Biochemist: The target is camelysin metallo-endopeptidase from Nocardioides: MTRPGTHRRPPRRAARSRSGAGVRLATSLALVAGAAAVAGLGTYGSFTSSTSASESLAAGEVKLDLTNQAAQGFNVAATGLVPGDSAQRAVQLTRSAATEAFGSVLLSTTGAGPLVTDAQGLKIAVDQCTVPWTKVNNTMVLSCSGTTTTVLTTRPVVMTGQALAPVTTSLNGTGAAANLRVTLSLPTEAGNNLQGAAATIGFTFDATQRAAQAR

The starting nanobody, numbered sequentially like the target, is: QVQLVESGGGLVQAGGSLRLSCAASGLTIIFKLLGWFRQAPGKEREFVAAISKFDDTDYADSVKGRFTISRDNSKNTQYLQMNSLKPEDTAVYYCAAGSHPTDYSEEKMDYWGQGTQVTVSS

The predicted pose of the binder on its target:
């Protein structure tokens, strides 16, 4: 979901480095059918839901159209996890034909409490497929029938401004799409203080203008 | 013990909508998977929709775009919004809950409701 107003390229990335509203969006997501999750993200990340976003959420896939004018994102509630649990989410990013090629695509994630701050807390990995991810029969497991590329190897879930170079390449390429699989996991080494803990993990994708642009 | 109770079934004309609810009682745990199944007269029970504890969803092809599963953990309740109903959606609808993290096949669901009748007239 994009903001209008691409009158002229800002020479620098937008100042919206922190959308601290993730907690509010997570609360809305918990109470609403999949369509409302996107509407809540629009409230925090300067984007509103649409009919297309509703269909994406109903099918269990998050779809975001990126521009260099506003960050886009979504929230995931992490509740009821035990050590060794993992979950995957398909996220498709797109760049419209009217949007100039990006300089970079950055991912920032937010969360609070021991589930995200503990050394054995939530981890994230990101993979990309040349085609949309599909679920294995009768499971939530995501598989790639094309070529898989690692975007982020397993790391602590919270990050700020993490560059996603393979994603930038895909969004600037022929399909103008990046098909991501986000994996959240709680390590088998996680302590008792983390069992049953909850967190809302906010994801924000920020597409920036190419850095070499003339002033 | 854990009980699942469906509600919201009934008679509706083709093209209409119904919202099914499934409330869980007995224990205050968050199931890893929640789902809906249905059984039409003379047919085997079939998968309709599933939702994970991370709100990831999946749907049978016959209902995609028309049905939406959701959950409210604060009320231990899951929902099935059914839009654009067709006579072939006529069935007893069962809610289910399972402890497997990803597999929502019928044999992996641990708890089942008693079912609620949905009848779609032409």

Structural biologist: All structures and binding effects here are computed, not measured.

Biochemist: What does T102N+D103Y do in the binder's CDR3?

Structural biologist: T102 shares a backbone hydrogen bond with target M140 and touches V141, while D103 rests against target T139. The mutant is a predicted loss. The new residues keep those contacts, but the binder shifts and its Y59 loses a hydrogen bond to target A58 and contact with A59, so the cost may arise elsewhere.

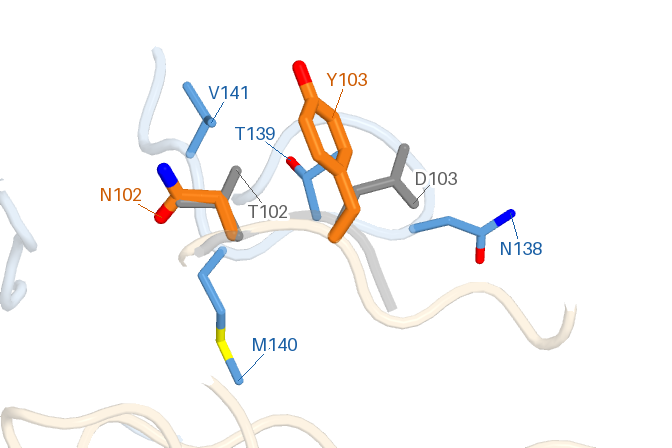
T102N+D103Y beside target T139, M140 and V141, with old side chains gray, new ones orange and target residues blue. These views use one predicted model apiece and draw its polar contacts as dashes; the description keeps to bonds found in a majority of the models.

Biochemist: And F54N+S105R?

Structural biologist: Binder F54 sits among target V76, L81 and A87, while S105 grazes target N138. This is a large predicted loss, with no reliable placement of the binder. Polar asparagine probably suits that greasy patch poorly, though arginine may contribute.

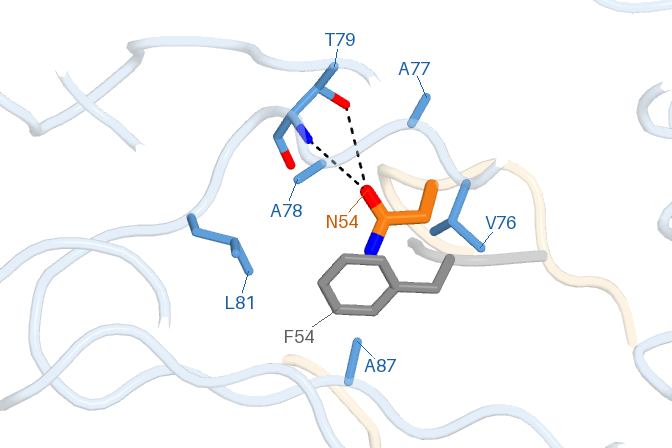
F54N near target V76, L81 and A87.

Biochemist: What about D55L+D58T?

Structural biologist: D55 only brushes target R89, whereas D58 lies against target K135 and M140. I expect a much weaker binder. No dependable complex emerges, and D58's closer involvement makes its replacement the likelier cause.

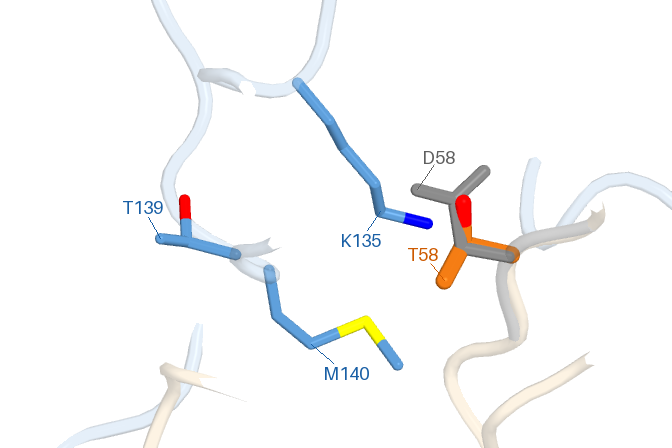
D58T overlaid on the earlier pose, near target K135 and M140.

Biochemist: How does I30L+Y104G fare?

Structural biologist: I30 has no stable contact, but Y104 covers target N138, T139 and M140 and pairs backbones with N138. The modelled interface deteriorates sharply, leaving the pose uncertain. Glycine removes the ring and probably loosens the loop.

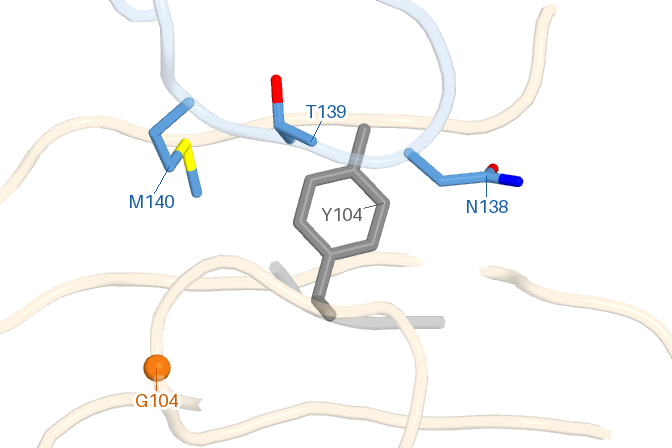
Y104G overlaid on the earlier pose, beside target N138, T139 and M140.

Biochemist: What happens with I51K+Y59F in CDR2?

Structural biologist: I51 skims target M140, and Y59 contacts target A58 and A59, hydrogen-bonding to the A58 backbone. The pair is expected to hurt. Binder K51 stays peripheral, while F59 loses the bond and scarcely reaches target A59. The missing hydroxyl may matter, although lysine could also disturb a normally buried position.

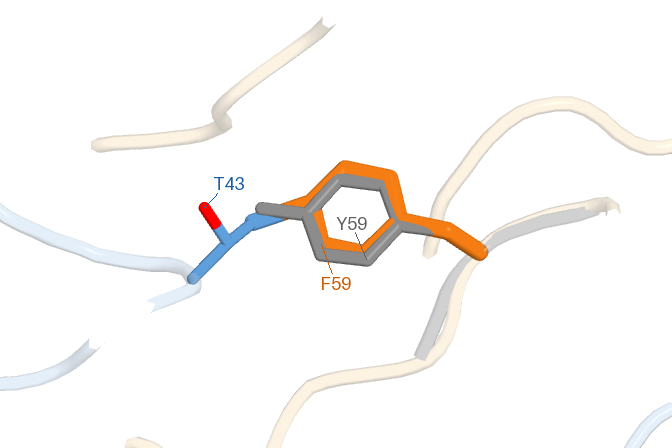
Y59F near target T43, with the old binder overlaid on the new pose.

Biochemist: And I30L+S105K?

Structural biologist: I30 lacks a steady partner, and S105 just reaches target N138. Predicted binding is essentially unchanged, so the starting sequence remains the working design. K105 settles against target N138 without evident benefit, and L30 stays free. That apparent tolerance of leucine points to Y104G in the earlier loss.

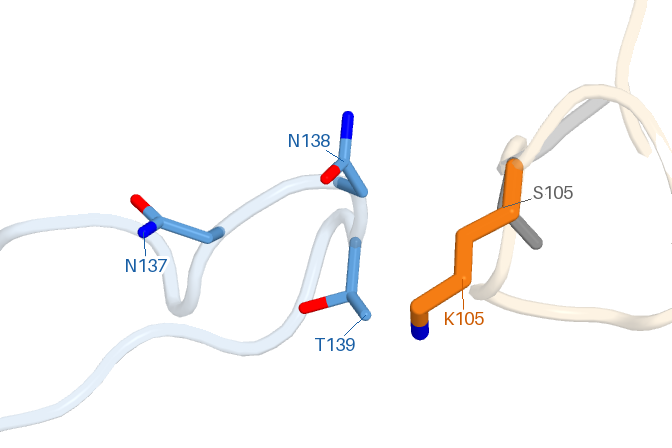
S105K near target N138, with the old binder overlaid on the new pose.

Biochemist: What about D56F+Y104W?

Structural biologist: D56 forms a salt bridge with target K135 and touches R89; Y104 lies along target N138 to M140. The predicted loss is large, and no trustworthy pose results. Phenylalanine cannot form the bridge and tryptophan may be too bulky, but I cannot separate their effects.

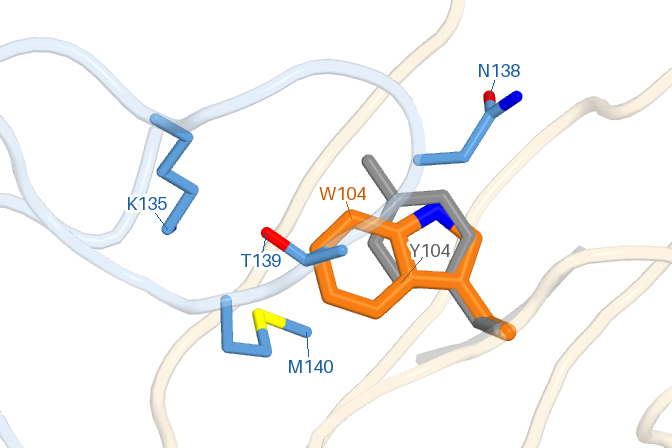
Y104W overlaid on the earlier pose, near target N138, T139 and M140.

Biochemist: How about D56Q+Y59M?

Structural biologist: D56 pairs with target K135, and Y59 holds target A58 and A59. This is expected to be a weaker binder. Q56 hydrogen-bonds to the backbones of target Q88 and M140, but the salt bridge disappears and M59 finds no lasting contact. The new bonds apparently do not repay those losses.

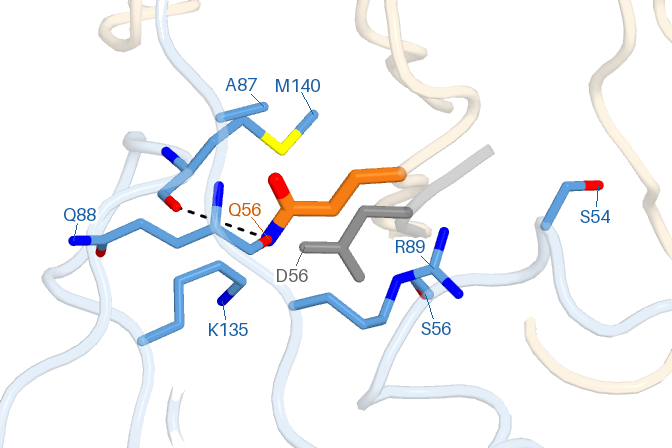
D56Q among target Q88, R89, K135 and M140.

Biochemist: What does D56L+Y104W give?

Structural biologist: Again, D56 meets target K135 and R89, and Y104 meets target N138 to M140. The modelled interface deteriorates severely, with no convincing pose. Leucine, like phenylalanine, seems a poor partner for basic residues, but both mutants also carry W104.

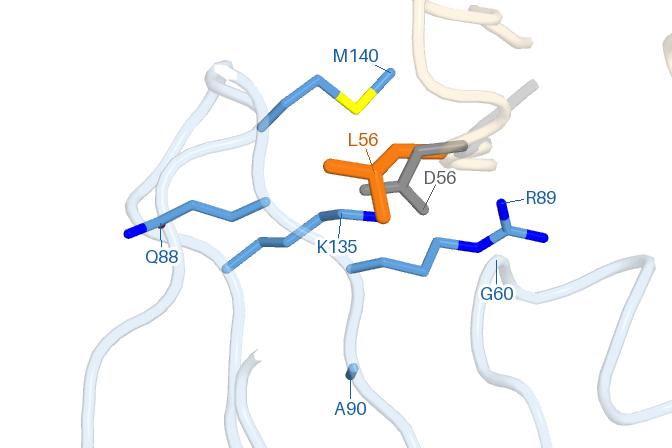
D56L overlaid on the earlier pose, near target R89 and K135.

Biochemist: And D56K+S105V?

Structural biologist: D56 bridges to target K135, while S105 lightly touches target N138. These changes are expected to hurt badly. The binder cannot be placed reliably, plausibly because lysine brings positive charge toward target K135 and R89.

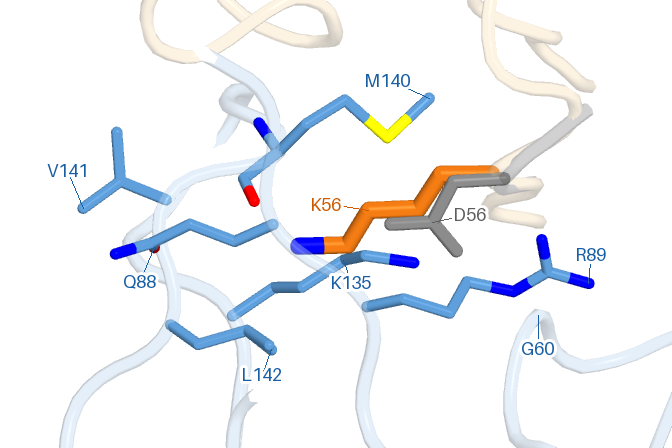
D56K overlaid on the earlier pose, near target R89 and K135.

Biochemist: What about A50R+T102Y?

Structural biologist: A50 grazes target M140, whose backbone bonds to binder T102. I expect far weaker binding. Without a credible pose I can only infer that one or both larger side chains crowd the area around target M140.

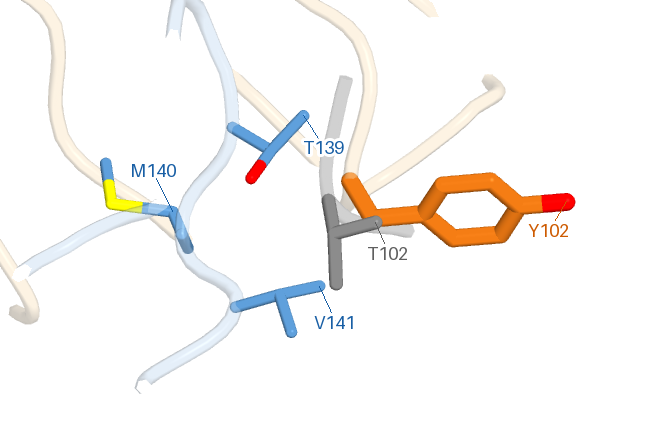
T102Y overlaid on the earlier pose, beside target T139, M140 and V141.

Biochemist: How does F31Y+T102N fare?

Structural biologist: F31 in CDR1 has no steady contact, and T102 lies along target M140 and V141. This is a large predicted gain and becomes the working design. Y31 reaches target G80 and G196, while N102 keeps the backbone pairing and adds a hydrogen bond to the target S86 backbone. Either could help, though N102 made no such bond alongside D103Y, so its value may depend on the pose.

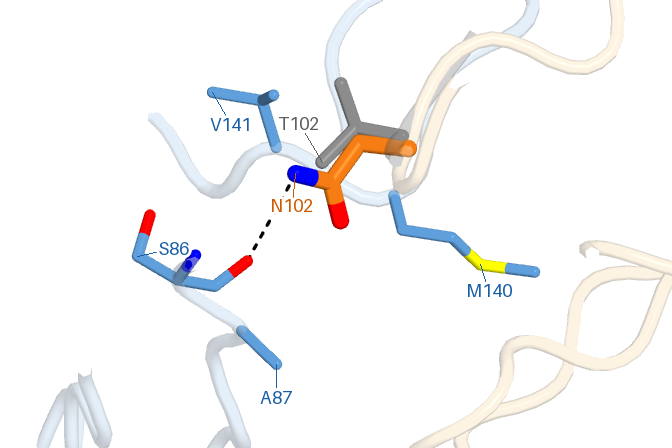
T102N near target S86, M140 and V141, with the old binder overlaid on the new pose.

Biochemist: From there, what does Y31Q+K53G do?

Structural biologist: Y31 touches target G80 and G196; K53 bonds to the target G80 backbone and forms a salt bridge with D85. The modelled interface deteriorates greatly. Q31 makes only glancing contacts, and G53 bonds through its backbone to target T79, which probably cannot replace the ring and the charge pair.

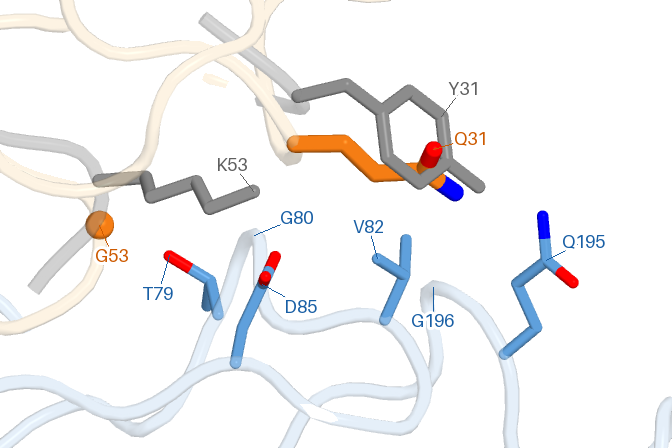
Y31Q+K53G near target T79, G80, D85 and G196.

Biochemist: And D55L+D103Y?

Structural biologist: D55 brushes target R89, and D103 rests on target T139. The pair is expected to help, and both join the working design. L55 and Y103 touch the same partners while some packing elsewhere is lost, so the contacts do not explain the gain. Each appeared in a losing mutant, a reminder that context matters.

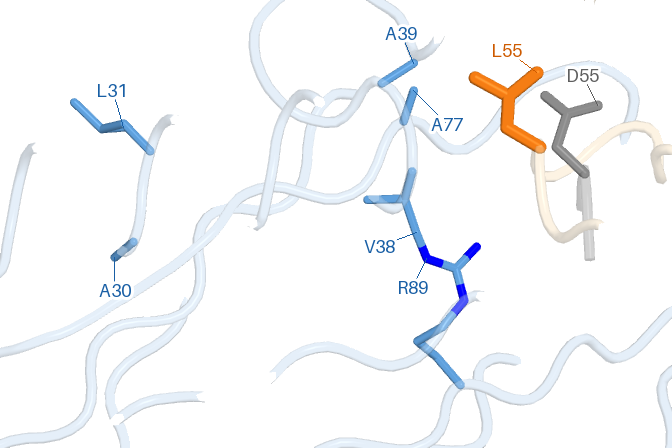
D55L with target A77 and R89.

Biochemist: What happens with I30T+K53N?

Structural biologist: I30 skims target G80, while K53 engages target T79, G80 and D85. The result is a large predicted loss. T30 and N53 hardly reach the target. Asparagine is shorter than lysine and neutral, so the missing salt bridge is again a likely cause.

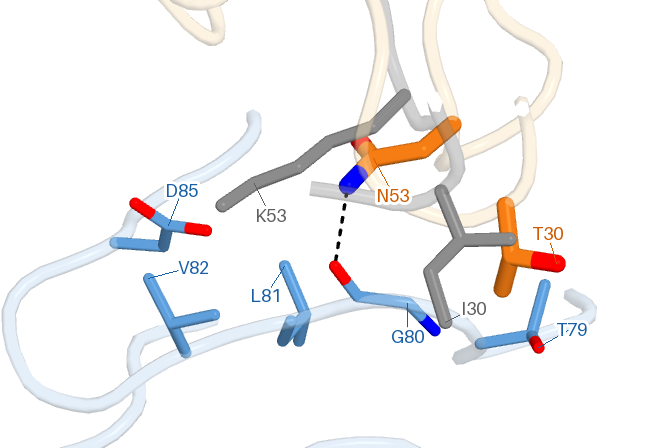
I30T+K53N near target T79, G80 and D85.

Biochemist: What about S52D+K53R?

Structural biologist: S52 lies against target M140, and K53 links to target T79, G80 and D85. This is expected to be a much weaker binder. R53 keeps the salt bridge but not the bond to target T79, and binder N102 loses its bond to target S86. D52 puts a charge against hydrophobic target M140. That mismatch or arginine's bulk could be responsible.

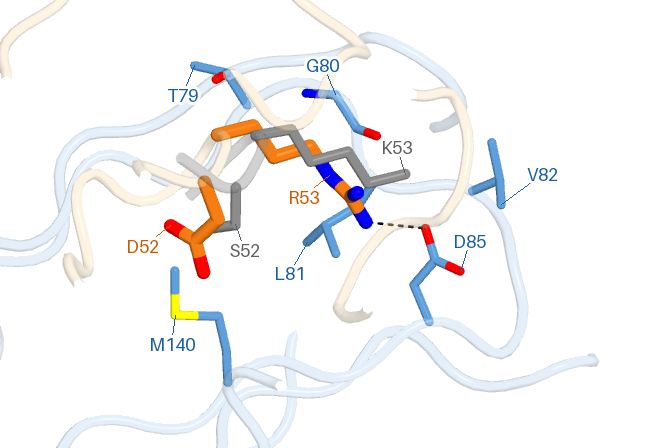
S52D+K53R near target G80, D85 and M140.

Biochemist: And F54L+Y104F?

Structural biologist: F54 now touches target L81 and A87, and Y104 lines target N138 to M140. The modelled interface improves, and the working design takes both changes. L54 contacts target V76, A78, L81 and A87, F104 keeps tyrosine's contacts, and binder D56 gains a salt bridge with target R89. Leucine may fit the patch better, and the hydroxyl at 104 seems dispensable, though neither change is isolated.

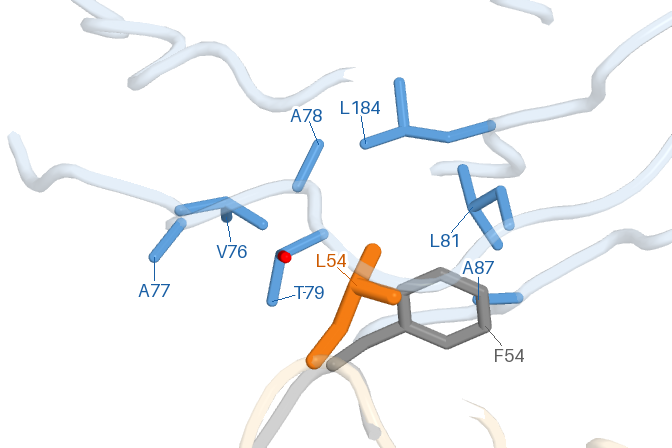
F54L among target V76, A78, L81 and A87, with the old binder overlaid on the new pose.

Biochemist: Which design is best overall?

Structural biologist: The one carrying F31Y+F54L+D55L+T102N+D103Y+Y104F, a large predicted gain over the start: QVQLVESGGGLVQAGGSLRLSCAASGLTIIYKLLGWFRQAPGKEREFVAAISKLLDTDYADSVKGRFTISRDNSKNTQYLQMNSLKPEDTAVYYCAAGSHPNYFSEEKMDYWGQGTQVTVSS

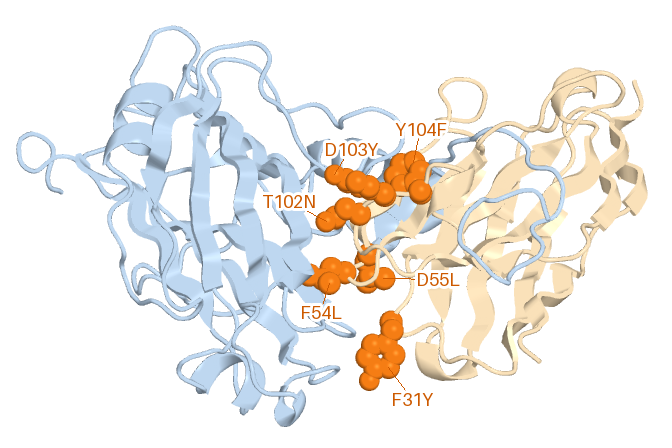
The final complex, with the target pale blue, the binder pale orange and side chains that differ from the start as orange spheres.

Biochemist: So what does this target want from a binder?

Structural biologist: In CDR2, the predictions favor lysine at 53 for target G80 and D85, a hydrophobic residue such as leucine at 54 for the patch around target L81 and A87, and aspartate at 56 for target K135 and R89. They also favor keeping D58 against target K135 and M140, and Y59 against target A58.

In CDR3, they favor backbone pairing with target N138 and M140, with asparagine at 102 reaching target S86 and phenylalanine or tyrosine at 104. Tyrosine at 31 extends the interface to target G80 and G196.

They disfavor removing or reversing the charges at binder 53 and 56, asparagine at 54, glycine or tryptophan at 104, and added bulk or charge at 50 and 52 beside target M140. Because every change came paired with another, these preferences for single positions remain inferences.